The target was the TetR/AcrR family transcriptional regulator C-terminal ligand-binding domain-containing protein from Parvibaculum sp.

Target sequence: MAKEETSAKKPGRPRDPAVEAAVFAAARSLLGEVGYDAVSMEAVAAAAGVGKQTLYRRWPNKAALLVGACLVDATERVADPATGNLEGDIEQFLGGTFAALETTGPGLRFLMSQAGLDPSFRERFDADFASRRRDALREIICRHVKARRQVGPVIDMLYGAMWYRLLLGHGPLDARFARDLAAAAARALAA

Starting minibinder sequence: PDYLNTPADRRALRKVRRILKAAKYSDDELAVVAVLLKNYRKTRDKKIKKVIEKAIVDELRAYPQ

All structures and binding effects described here were inferred by computation, not observed in experiments.

The binder containing D2A/K54P/A62G was predicted to bind far more loosely than the starting design, the initial reference, and could not be placed reliably. K54 had rested against target S29 and E33, and A62 against target R77, while D2 made no lasting contact. Proline and glycine both destabilize helices, so the binder's third helix may have been weakened.

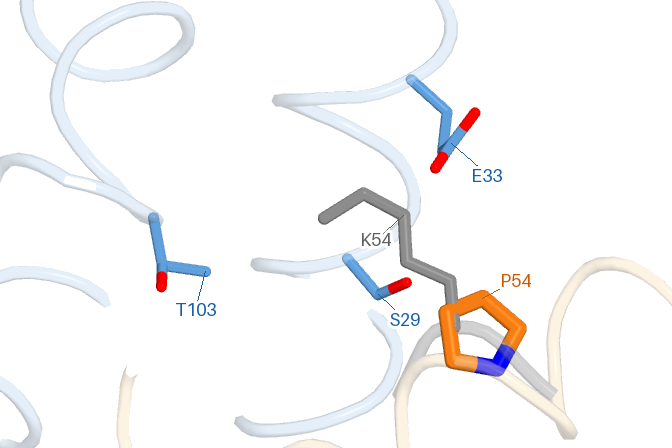
K54P is shown with target S29, E33 and T103, with the old side chain in gray, the new one in orange and target residues in blue. Here and below, any dashes link polar atoms that lie close in one sampled model; the text follows the consensus of the predictions, so the two can differ.

V35Y/T43P likely made a much poorer binder, again without a dependable model of the complex. V35, in the second helix, had lain against target A18 and A22, and the loop residue T43 had grazed target A46. A rigid tyrosine ring may have fitted badly there, or proline may have distorted the loop.

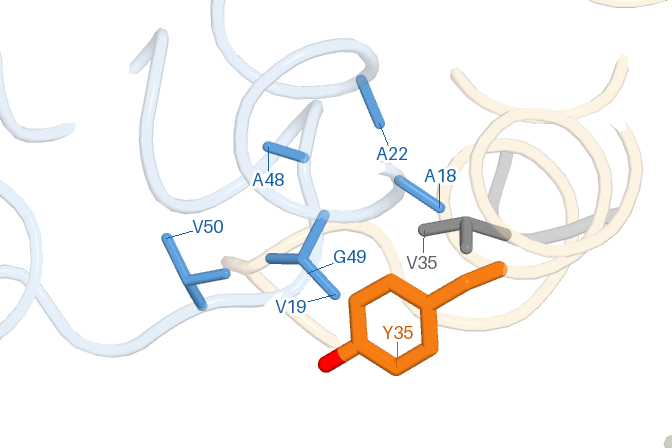
V35Y, laid onto the earlier design's pose, is shown with target A18, V19, A22 and A48 to V50.

The predicted outcome for V51I/D58V was a loss. In the third helix, I51 kept the backbone hydrogen bond to target S29, but its packing shifted from target S29 and L30 to L30 and E33. V58 still met target T103. Binder K54 and A62 lost their packing with target S29 and R77, respectively, suggesting a less well seated helix.

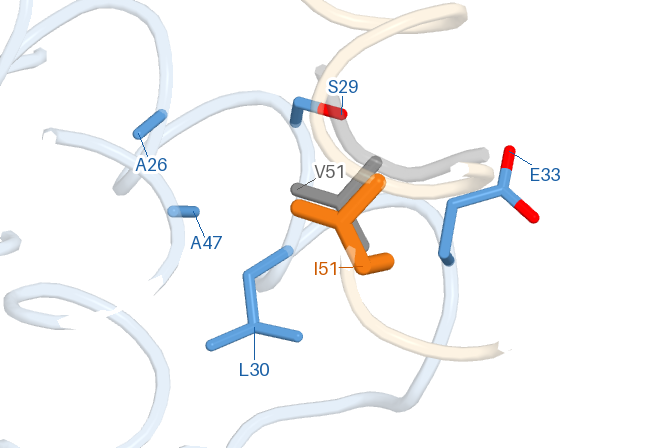
V51I is shown with target A26, S29, L30, E33 and A47.

With P1S/E53I/Y63R, predicted affinity rose, and this mutant became the reference. Y63, in the binder's tail, had only brushed target E76, whereas R63 formed a salt bridge with it, albeit near the like-charged target R77. Binder R61 and P64 gained contacts, while I48 and A62 lost some packing. Positions 1 and 53 stayed clear of the target, making the salt bridge a plausible, though not isolated, cause.

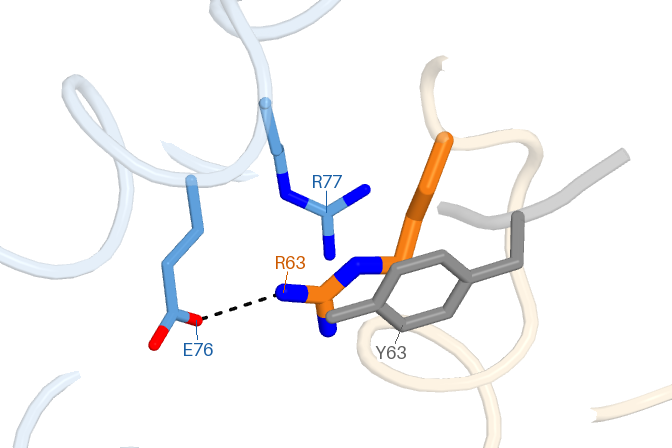
Y63R is shown with target E76 and R77.

The mutant carrying K54H/D58Y/R63K was predicted to bind more loosely than the new reference. H54 hydrogen-bonded to target E33 but left S29, and Y58 reached target T104 but lacked the backbone hydrogen bond that D58 had made to target R77. K63 lost the salt bridge to target E76 yet remained near R77, suggesting that positive charge alone could not substitute for arginine's longer reach.

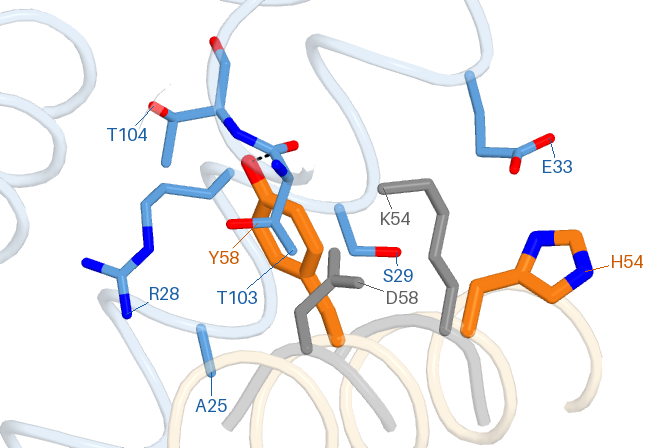
D58Y and K54H are shown with target A25, R28, S29, E33, T103 and T104.

L36I/E59W was likely a far weaker binder, and its position on the target was uncertain. L36 had touched target A22, while E59 had lain over target A25 and formed a salt bridge with R28. Tryptophan could not preserve that charge pair, and isoleucine's branch near the backbone may have altered the fit.

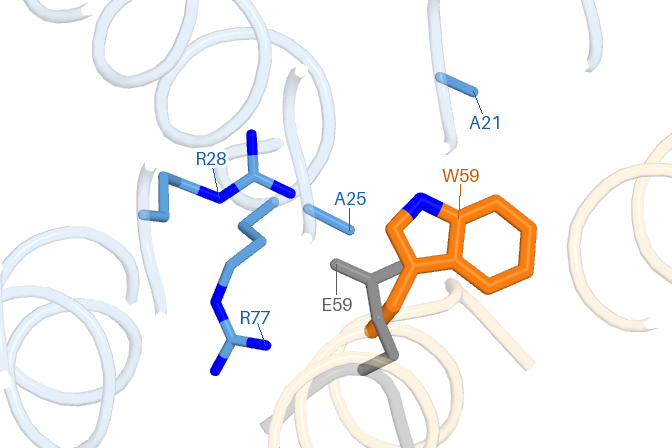
E59W is shown with target A21, A25, R28 and R77.

For A55M/D58E/A62G, the prediction was a large loss, with no trustworthy binding geometry. A55 had sat against target A25, D58 against target T103, and both D58 and A62 had made backbone hydrogen bonds to target R77. Methionine may have crowded a close approach between helices, although the longer acid or the flexible glycine could also have contributed.

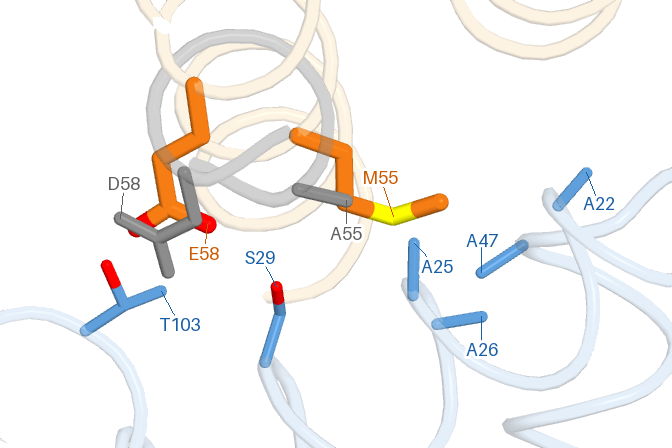
A55M and D58E are shown with target A22, A25, A26, S29, A47 and T103.

Computed affinity fell sharply with V35A/E59Q/R61T. A35 lost target A18 and hardly reached A22, neutral Q59 lost the salt bridge to target R28, and T61 merely skimmed target T103. Reduced nonpolar contact and the missing charge pair probably both mattered.

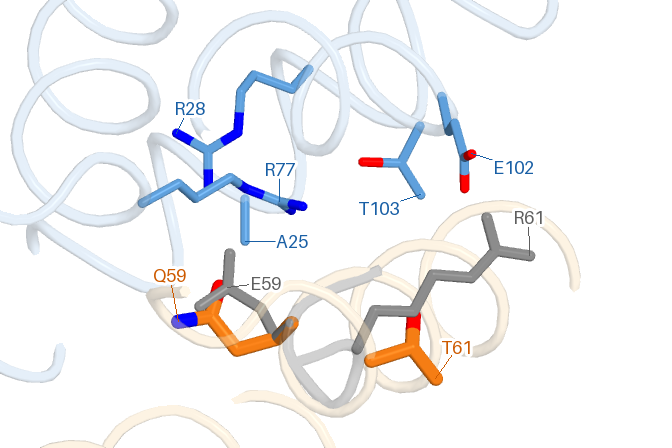
E59Q and R61T are shown with target A25, R28, R77, E102 and T103.

The sequence containing R11K/V35L/L36F was predicted to bind more tightly and was carried forward as the reference. L35 met target A18 and V19 instead of A18 and A22, and F36 extended its predecessor's contact with target A22 to A25 and A26. Position 11 remained outside the interface. Alanines leave a shallow nonpolar surface, which the larger side chains may have covered better, although binder V32 and R61 lost contacts.

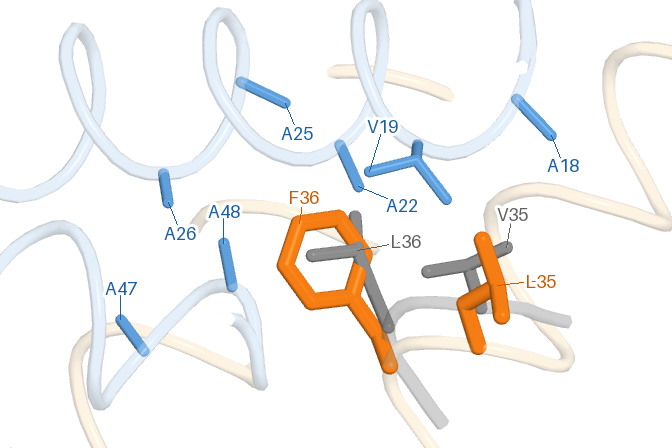
L36F and V35L are shown with target A18, V19, A22, A25, A26, A47 and A48.

V32I/I48L/A62I likely bound far less well than this reference. I32 exchanged target A18 for A21, L48 kept target A46 and A47 but lost A43, and I62 gave up a faint contact with target R77. These modest shifts did not readily explain so large a decline.

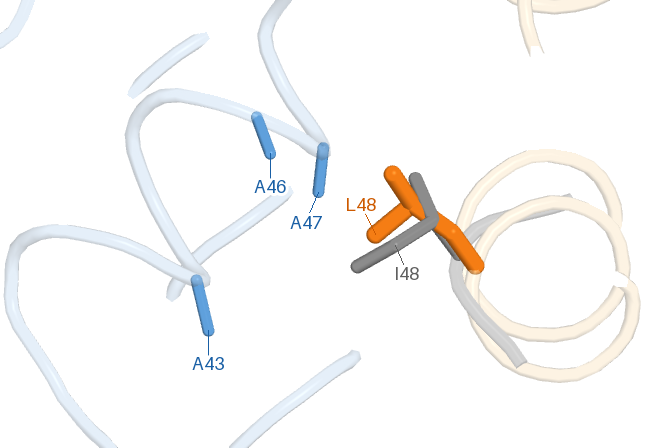
I48L is shown with target A43, A46 and A47.

The computed result for K54M/A55R/E59L was a heavy loss, and no reliable complex emerged. The replacements removed the lysine beside target E33, put a long charged side chain where alanine had met target A25, and abolished the acid that paired with target R28. Crowding and poorer charge complementarity were both plausible.

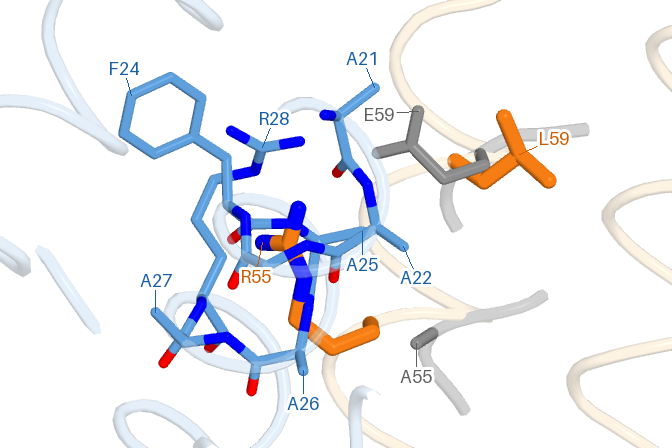
A55R and E59L, laid onto the earlier design's pose, are shown with target A21 to R28.

With F36Y/N39Y/D58L, predicted affinity dropped steeply and the binder's placement was unresolved. Tyrosine added a hydroxyl to the ring that had covered target A22, A25 and A26, where it may have lacked a partner. N39 had hydrogen-bonded to the backbone of target A46 and A47, an arrangement a bulky ring was unlikely to reproduce. D58 had contacted target R77 and T103.

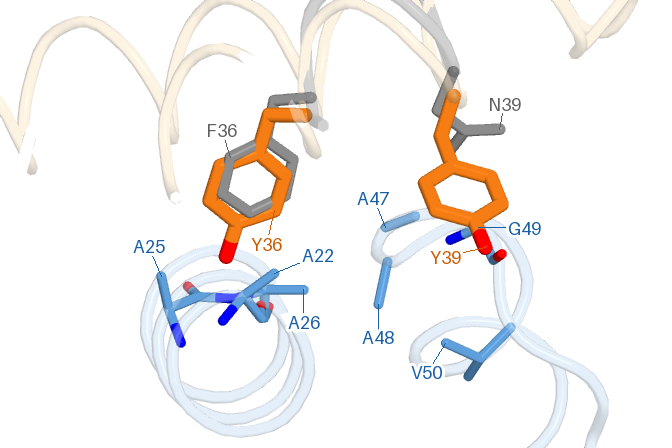
F36Y and N39Y, laid onto the earlier design's pose, are shown with target A22, A25, A26 and A47 to V50.

The binder bearing E29T/L35M was predicted to bind more tightly and became the reference. M35 retained target A18 and V19 and recovered A22, perhaps because its flexible, unbranched chain could follow the surface. Binder A55 gained a backbone hydrogen bond to target S29, and A62 settled against target R77. Binder position 29 made no persistent contact before or after, though an indirect contribution could not be excluded.

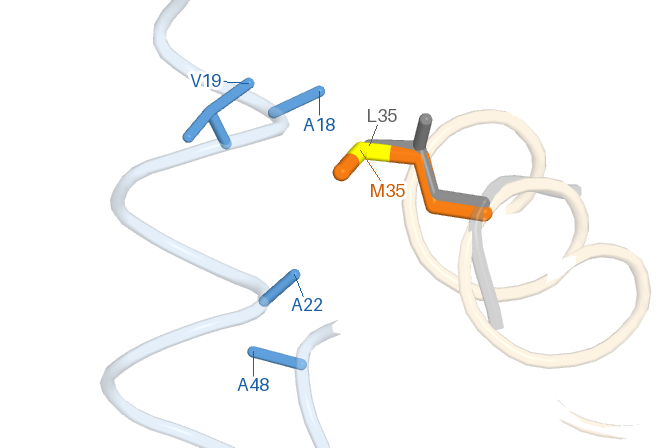
L35M is shown with target A18, V19, A22 and A48.

V51I/K54I/A55M was likely a much poorer binder than that reference. Positions 51 and 55 both lost their backbone hydrogen bonds to target S29, and I54 lost contact with it. M55 reached target A26 and A47, but binder V32 and M35 came away from target A22, as though the added bulk had wedged the helices apart.

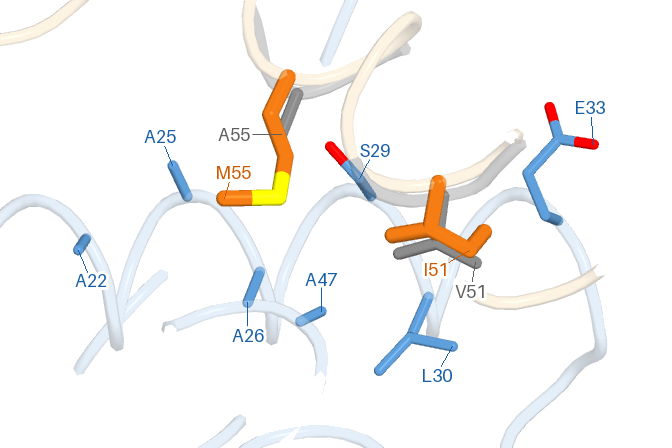
V51I and A55M are shown with target A22, A25, A26, S29, L30, E33 and A47.

The predicted outcome for I52K/K54G was a large loss, with the binding mode left uncertain. I52 had lain against target A47, so lysine may have introduced charge into a nonpolar contact. Glycine removed the side chain that had met target S29 and E33 and may have loosened the helix.

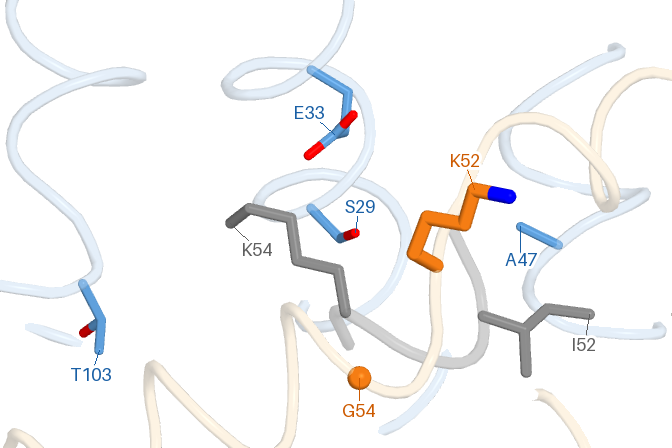
K54G and I52K, laid onto the earlier design's pose, are shown with target S29, E33, A47 and T103.

Modelled affinity was far lower for N39I/A55G/A62F, which could not be positioned with confidence. Isoleucine lacked the amide that had bonded to the backbone of target A46 and A47. Glycine removed the methyl group facing target A25, and phenylalanine added bulk beside target R77. Any of these could have disturbed the interface.

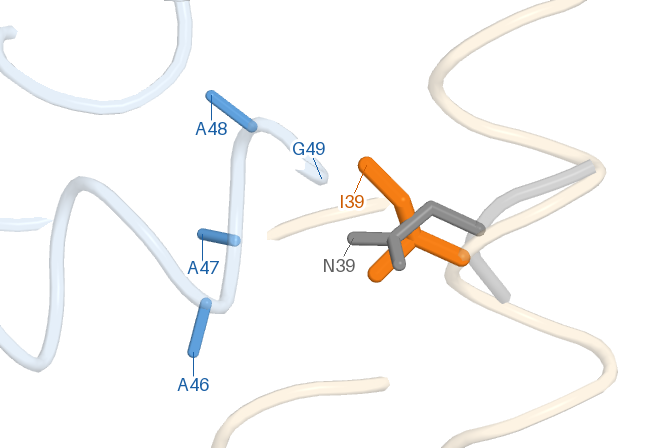
N39I is shown with target A46, A47, A48 and G49.

The mutant containing A31P/K50I/E59A was predicted to bind much more loosely. I50 lost the salt bridge to target E33, and A59 lost both target A25 and the salt bridge to R28. Binder K54 and D58 took over these charge pairings, evidently without rescuing the design. P31 still grazed target A18 but may have strained the second helix.

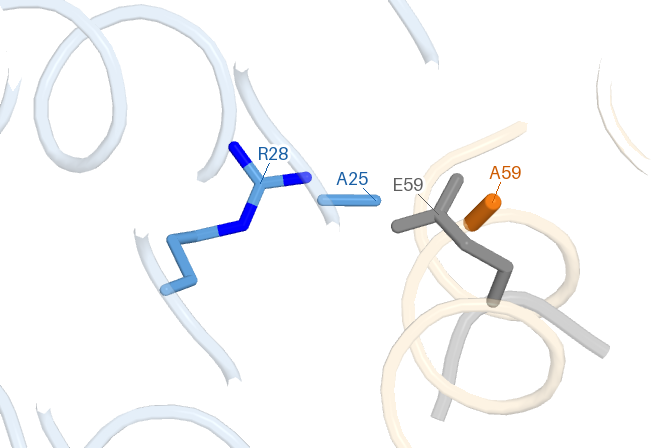
E59A is shown with target A25 and R28.

The best design overall was the reference obtained with E29T/L35M, which differed from the start by P1S/R11K/E29T/V35M/L36F/E53I/Y63R. It was predicted to bind far better than the starting design, with a confidently modelled interface.

Final sequence: SDYLNTPADRKALRKVRRILKAAKYSDDTLAVVAMFLKNYRKTRDKKIKKVIIKAIVDELRARPQ

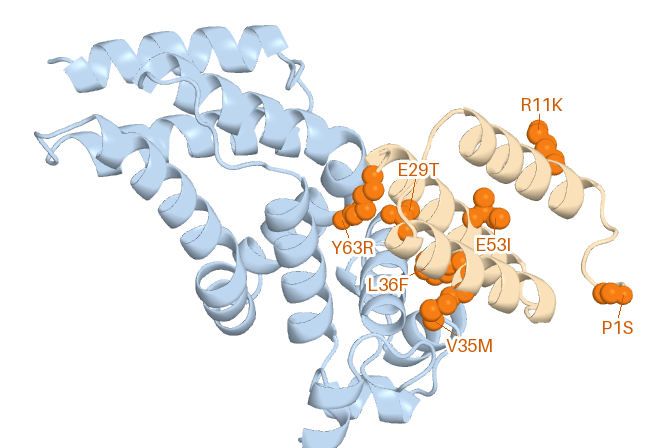
The whole final complex is shown with the target in pale blue, the binder in pale orange and side chains that differ from the start as orange spheres.

Because replacements were always combined, the preferences at individual positions remained inferences. The predictions favored nonpolar coverage of the target's alanine-rich helices: binder V32, flexible M35 and aromatic F36 across target A18, V19, A22, A25 and A26, and I48, V51 and I52 against target L30, A43, A46 and A47. They favored alanine at binder positions 55 and 62, close to target A25 and R77, and asparagine at 39 to bond with the target backbone.

Around this core, the predictions favored complementary charges, with binder K50 and K54 near target E33, E59 paired with target R28, and R63 reaching target D73 and E76. D58, beside target T103, was also best retained. The changes to avoid, as judged from the mutants that contained them, were tyrosine at binder positions 35, 36 or 39, alanine at 35, extra bulk at 51, 55 or 62, charge at 52, loss of the acid at 59, and proline or glycine within the contacting helices.